# Substitutions in a minibinder against the replication protein of Dulem virus 75

The starting design is a 63-residue minibinder that cannot be placed reliably on its target, the replication protein of Dulem virus 75 (possibly a single domain of it). All structures and effects described here come from computation rather than experiment.

Target: MASKKYRNFSAVMYEQPDIKNVSAQRWAYILHDKDIEKDGSLKKAHYHILLEFVNPRSVSSVAKMLGIAENMVEIVYSVEGSRLYLTHANAPDKTQYDVSEVVANYDLENVDKPLSFLALYDMCEKNETFKDFIEEISTYRIPQSLSTFNMLVSIWRNRPV

Starting design: MPPLDPDEAAVGVEYIRQAILDGYFELDEDDYEDEDEDAPDLVVATRRARRALRKAGLLSKSQ

Predicted structure:
């Protein structure tokens, strides 16, 4: 029997995630070191991590990827809700964290915003190398395709000098 | 569009390789029937990235 596969996962970890082993399209994590227990005492510091895959993965493969037990991995049914939970934005009775504390391979505030030609132009002017330009672009969620890459090369080659 | 220069090519291979590993990139299976199925995923993805870029005219045949 094939194990069930999902695209979106979250986990609580007591060590910093090693993102070098993470092959997700999008990943984001945050340290929660100011959470409060019901009795008012400081909760043990922990990381929340959110993973979004293009190709579905099993819970066991994600657990191995993160180096944690399978029972620490949860299925995410609302990615938007889980993004808000990283800072407790959707849990107002809990300690609030700033979005700037989130470590991610994408811009959480702009993840669904279209990337304008003006923004691409500005990035060309700010980056000294094609590598740096592409690395900055990779922080946005845009289709990773040959046509997108070809467009980026064209914009770079035609940048004002 | 002219083919990528060496620095652009290195960046392009990394970009397309990562897209392949992330599952963004659907490859024509007929183009890759002869690949060694036991090769590491990174090696396979790198070869596929180069082939895709060459097919699109972004790499020369010598790259």
């Amino acid at each position: 029997m094939a194990s069930k596969k999902y695209r979106n996962f979250s986990a609580v970890m007591y060590e910093q995630p090693d993102i070098k082993n993470v092959s997700a399209q999008r990943w984001a994590y945050i340290l929660h070191d100011k959470d409060i227990e019901k009795d008012g005492s400081l909760k043990k510091a922990h990381y929340h991590i959110l993973l979004e895959f293009v190709n579905p993965r099993s819970v066991s493969s994600v657990a191995k990827m993160l180096g944690i037990a399978e029972n620490m991995v949860e299925i995410v049914y609302s990615v938007e809700g889980s993004r808000l939970y990283l800072t407790h934005a959707n849990a107002p009775d809990k300690t609030q964290y700033d979005v700037s504390e989130v470590v991610a391979n994408y811009d959480l505030e702009n993840v669904d915003k279209p990337l304008s030609f003006l923004a691409l132009y500005d990035m060309c002017e700010k980056n000294e190398t094609f590598k740096d330009f592409i690395e900055e672009i990779s922080t946005y969620r845009i289709p990773q395709s040959l046509s997108t890459f070809n467009m980026l090369v064209s914009i770079w080659r035609n940048r004002p000098v | 569009m002219p083919p990528l220069d060496p620095d652009e090519a290195a960046v392009g291979v990394e970009y397309i390789r990562q897209a392949i590993l992330d599952g963004y990139f659907e490859l024509d299976e007929d183009d890759y029937e002869d690949e060694d199925e036991d090769a590491p995923d990174l090696v396979v993805a790198t070869r596929r990235a180069r082939r895709a870029l060459r097919k699109a005219g972004l790499l020369s045949k010598s790259q």

Every substitution is made in the binder, and each round builds on the best design so far.

## Round 1: V11I, E26V and A52Q

V11 lies in helix 1, E26 in the following loop and A52 in helix 3, none with assignable contacts. Against the starting design, the variant likely wins on binding, and all three substitutions are carried forward.

I11 rests against target F130, K131 and I134. V26 lies against target Q144 and pairs with it through a backbone hydrogen bond, while Q52 only grazes target L146. Added nonpolar contact may help, although no single substitution can be credited.

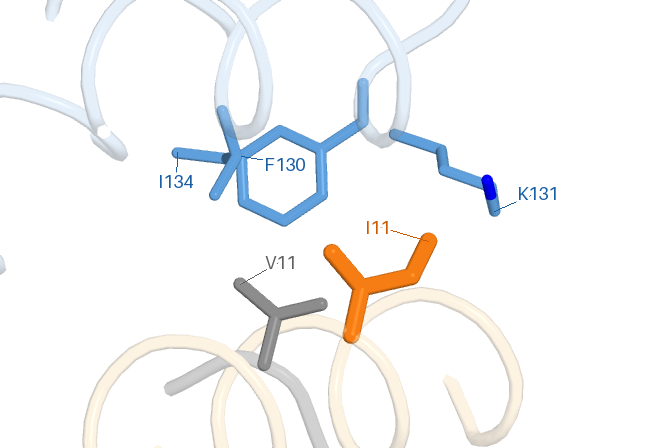
V11I beside target F130, K131 and I134, with the old side chain gray, the new one orange and target residues blue. In every panel, a dashed line is a polar contact in that particular model; the description keeps to bonds found in a majority of the models.

## Round 2: Y24R, V26P and L27P

In the binder's loop, Y24 touches target Q25, R141 and Q144. Y24 and V26 both form backbone hydrogen bonds with target Q144, and L27 forms one to target N55. With these substitutions, engagement will likely be impaired, so they are dropped.

The variant has no dependable placement. Proline lacks an amide hydrogen and restricts the backbone, which could disrupt the loop's pairing.

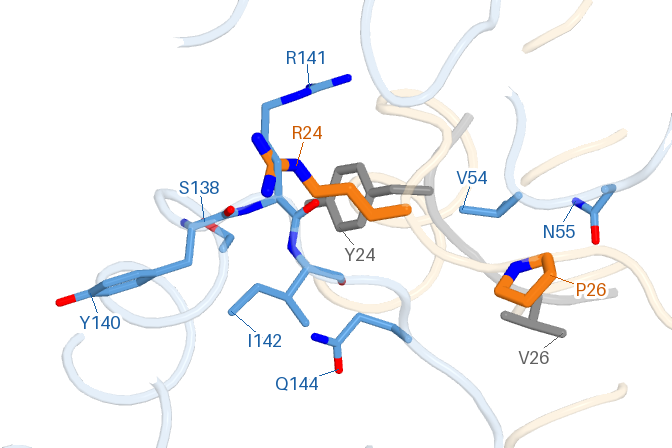
Y24R and V26P, laid onto the earlier design's pose, near target N55, R141 and Q144.

## Round 3: Y15H and L27I

Y15, in helix 1, contacts target I134, S138, Q144 and F149 and hydrogen-bonds to Q144. L27 lies against target N55. Predicted binding comes out weaker than for the best design so far, and neither substitution is kept.

The binding mode becomes uncertain. The smaller, more polar histidine may cover this patch poorly, though isoleucine's branching could also disturb the loop.

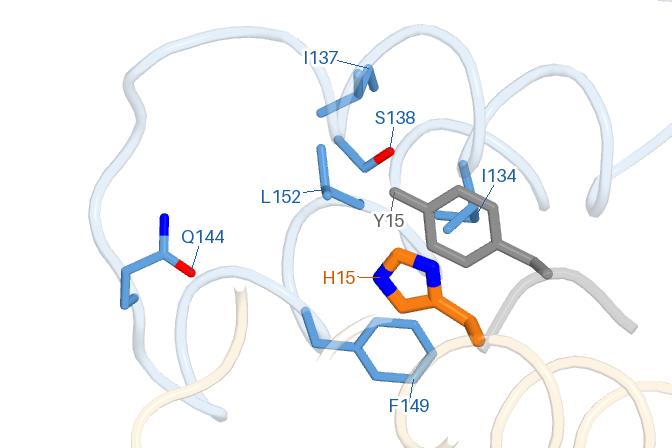
Y15H among target I134, S138, Q144 and F149.

## Round 4: E35Q, E37V and K55A

E35 and E37, in helix 2, brush target R57 and K64 respectively, and K55, in helix 3, brushes target L146. These substitutions leave predicted binding about as it was and are not adopted.

Q35 settles against target R57, V37 and A55 have no lasting contacts, and binder E8 gains a salt bridge with target R157. These peripheral changes may be minor or may cancel.

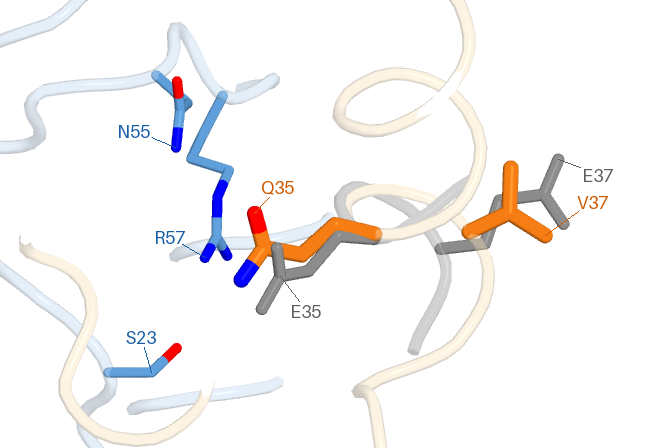
E35Q and E37V near target S23, N55 and R57.

## Round 5: E35P and E37F

The same two glutamates, marginally touching target R57 and K64, are replaced. The predicted verdict is a roughly equivalent binder, so the glutamates stay.

P35 makes no persistent contact, and F37 leans on target N55. Both positions appear tolerant.

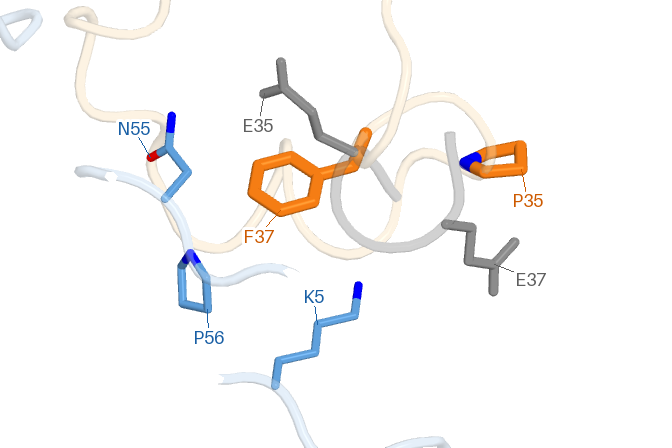
E35P and E37F near target K5, N55 and P56, with the old binder laid onto the new pose.

## Round 6: Y24R

Y24 lies against target Q25, R141 and Q144. Against the best design so far, Y24R likely wins on binding, and it is carried forward.

R24 keeps the backbone bond with target Q144 and lies along target R141 despite their like charges. Binder A19 gains contact with Q144 as V26 loses its packing there. Arginines can stack, but the contacts do not clearly explain the gain. The result does point to the prolines as the problem in round 2.

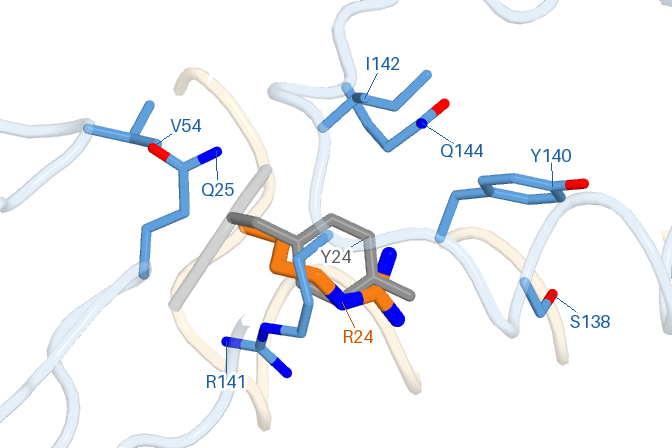
Y24R near target Q25, Y140, R141 and Q144.

## Round 7: G12A

G12, in helix 1, scarcely reaches target F149. With alanine here, engagement will likely be greatly enhanced, and the substitution is kept.

A12 sits against target F149, and binder L58 gains contact with target V153, although binder D22 loses a backbone hydrogen bond to target R141. The methyl group probably fills a gap beside the aromatic ring, and alanine also favors a helix more than glycine does.

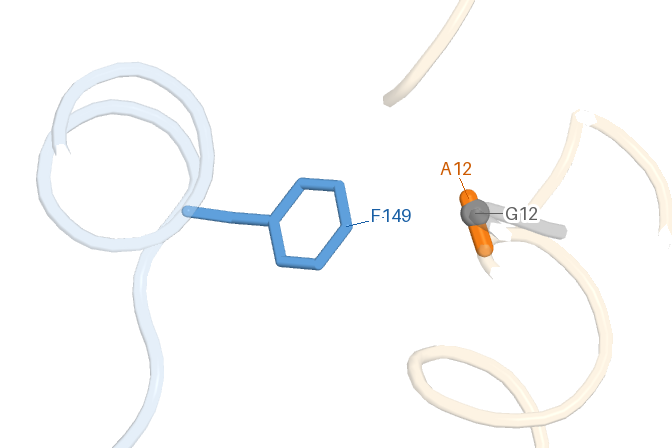
G12A beside target F149.

## Round 8: I11F

I11 contacts target F130, K131 and I134. With I11F, predicted binding comes out weaker, so isoleucine stays.

F11 keeps those partners and adds target E135. However, binder Y15 loses its hydrogen bond to target Q144, and binder D22 its salt bridge with target R141. The bulkier ring may shift helix 1.

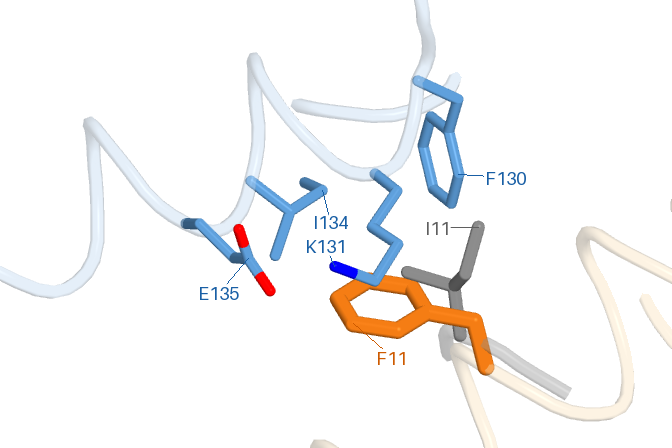
I11F beside target F130, K131, I134 and E135.

## Round 9: I16R

I16, in helix 1, rests on target F149. I16R sharply reduces predicted binding and is discarded.

No reliable arrangement of the complex remains. A long, charged side chain probably suits this hydrophobic site poorly.

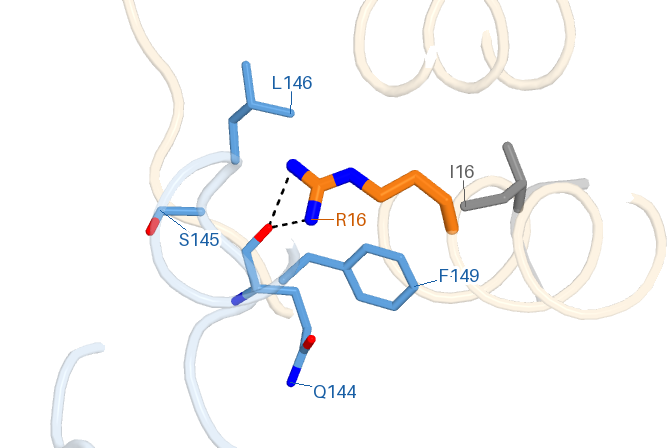
I16R near target Q144, S145, L146 and F149.

## Round 10: E8W, G23Y and R24Y

E8, in helix 1, contacts target F130. In the loop, G23 skims target S23, A24, Q25 and V54, and R24 lies along target R141. The predicted verdict is a greatly impaired binder, and the set is dropped.

The variant cannot be positioned with confidence. Earlier designs accommodate Y24, so bulk at position 8 or 23, or loss of glycine's flexibility, is the likelier cause.

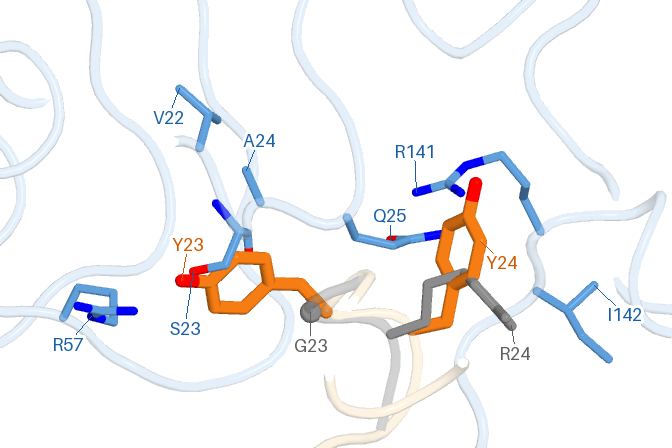
G23Y and R24Y, laid onto the earlier design's pose, near target S23, Q25 and R141.

## Round 11: I16A

I16, against target F149, is now shortened. Against the best design so far, I16A likely loses on binding by a wide margin, and isoleucine stays.

The placement is again uncertain. Since alanine and arginine both fare badly, the site seems to need substantial nonpolar bulk.

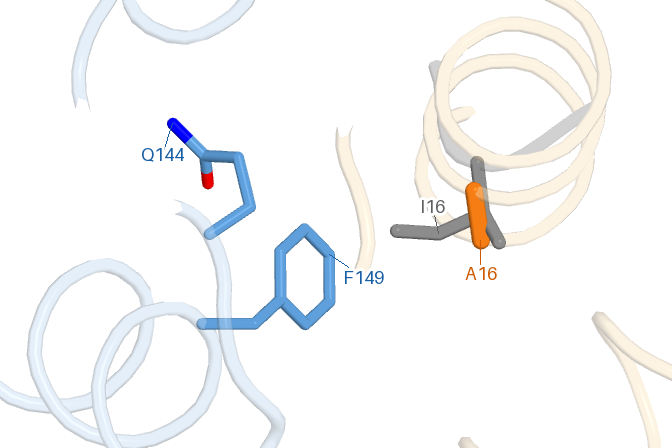
I16A near target Q144 and F149.

## Round 12: A56Q

A56, in helix 3, sits against target L146. If the binder takes on A56Q, engagement will likely be impaired, so alanine is retained.

Q56 still touches target L146 and also reaches target N150. A larger, polar group may fit poorly beside the leucine despite the added contact.

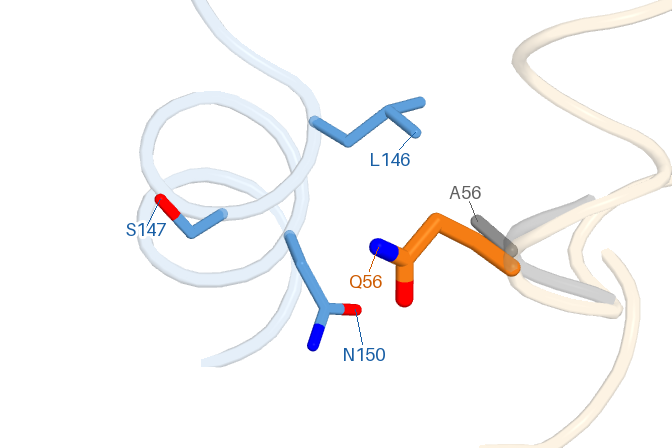
A56Q near target L146, S147 and N150.

## Round 13: R24N and E37D

R24 lies along target R141 and pairs with the backbone of target Q144, while E37 has no stable partner. Predicted binding comes out weaker, and both substitutions are dropped.

N24 keeps the backbone pairing and hydrogen-bonds to target Q25 and the backbone of target I142, while D37 stays unengaged. Target R141 loses both its contact with position 24 and its salt bridge with binder D22, which may outweigh the new bonds.

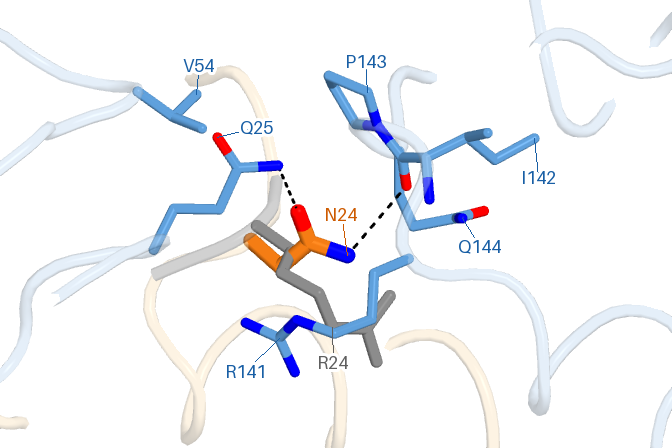
R24N near target Q25, R141, I142 and Q144.

## Round 14: A19L and D34E

A19, in helix 1, touches target Q144, and D34, in helix 2, has no lasting contact. Together the substitutions boost predicted binding, and both are carried forward.

L19 rests on target Q144 and E34 remains free. Binder R24 gains a hydrogen bond to the backbone of target Y140, while binder Y15 loses its packing on Q144 and binder D22 its salt bridge with target R141. Leucine may cover Q144 more fully, but its effect is not isolated.

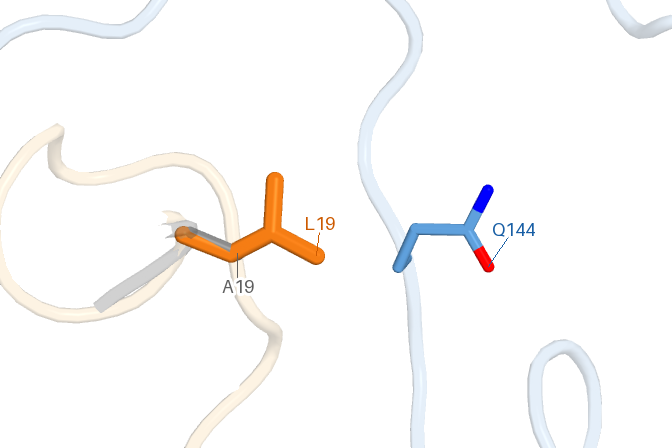
A19L beside target Q144.

## Round 15: M1K, A12V and I16L

M1 lies across target N150, V153, S154 and R157, while A12 and I16 both meet target F149. The predicted verdict is a much poorer binder, and none of the three is kept.

No trustworthy pose emerges. Lysine could be repelled by target R157, or valine and leucine could spoil the fit around F149. These possibilities cannot be separated.

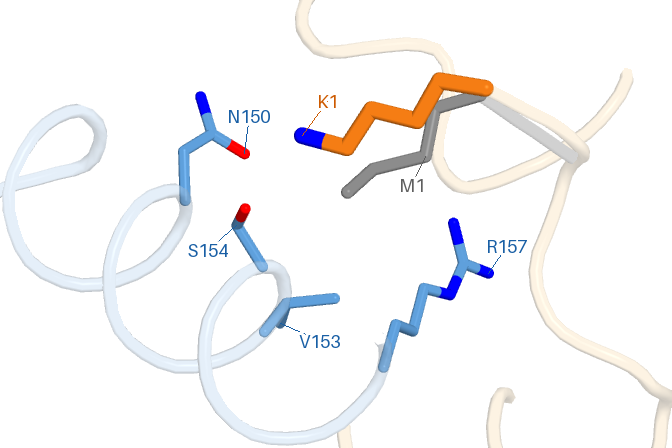
M1K near target N150, V153, S154 and R157.

## Round 16: I11L, L19M and Q52E

I11 contacts target F130, K131 and I134, L19 covers target Q144, and Q52 grazes target L146. Against the best design so far, the variant likely loses heavily on binding, and it is set aside.

L11 no longer reaches target I134, M19 adds target P143, and E52 remains marginal. Despite some gains elsewhere, binder D36 loses its contact with target K5, its salt bridge with target R57 and its hydrogen bond to the backbone of target S58. These distant losses suggest that the whole binder shifts.

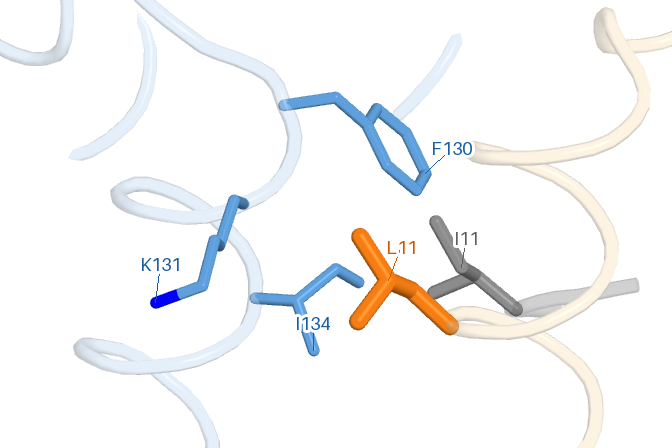
I11L beside target F130, K131 and I134.

## Round 17: R24S and Q52L

R24 engages target Y140, R141 and Q144, and Q52 lies at the edge of target L146. With these substitutions, engagement will likely be severely impaired, so both are dropped.

S24 only skims target V54 and Q144, without arginine's hydrogen bonds, and L52 has no lasting contact. Binder M1, Y32 and D36 also lose contacts. Loosening of the loop is a plausible cause, though Q52L may contribute.

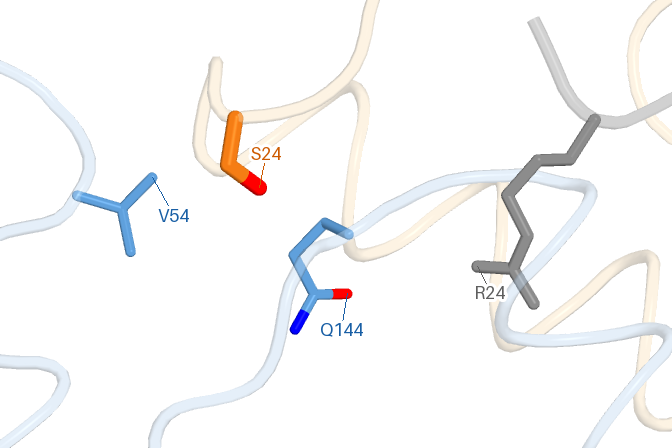
R24S near target V54 and Q144, with the old binder laid onto the new pose.

## The final design

The best design overall comes from round 14 and carries V11I, G12A, A19L, Y24R, E26V, D34E and A52Q. Its interface is confidently modelled, and it is predicted to bind far better than the starting design.

Final design: MPPLDPDEAAIAVEYIRQLILDGRFVLDEDDYEEEDEDAPDLVVATRRARRQLRKAGLLSKSQ

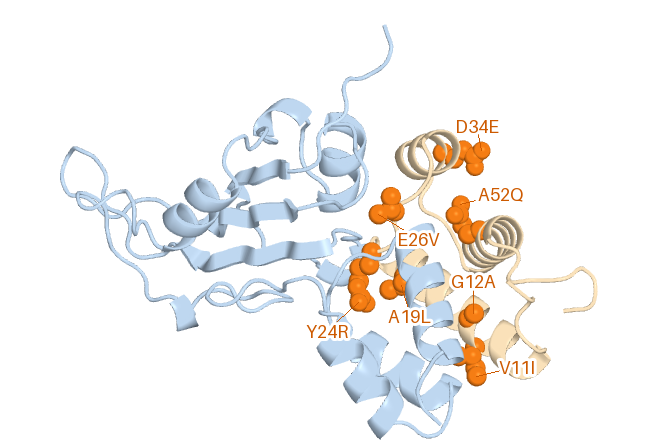
The final complex, with the target pale blue, the binder pale orange and side chains that differ from the start as orange spheres.

## What the predictions favor against this target

The predictions favor closely fitted, largely nonpolar side chains on helix 1, facing target F130, I134 and F149. Single substitutions support isoleucine over phenylalanine at binder position 11, alanine over glycine at 12, and isoleucine over alanine or arginine at 16. Y15 and L19 extend this face, though neither is tested alone. Nearby, binder L53 and L58 also meet target F149, and the small A56 is preferred to glutamine against target L146.

The binder's loop from 24 to 27 supplies backbone hydrogen bonds to target Q144 and N55, with arginine the best residue tried at 24. At the edges, binder M1 to L4 lie along the target helix bearing V153 and R157. The acidic binder residues E33 and D36 form salt bridges with target K5 and R57 respectively, whereas positions 35 and 37 appear tolerant.

The predictions argue against charge or lost bulk at position 16 and, less directly, against prolines at 26 and 27 or short side chains at 24. Extra contacts alone, as with F11 and Q56, do not ensure stronger predicted binding.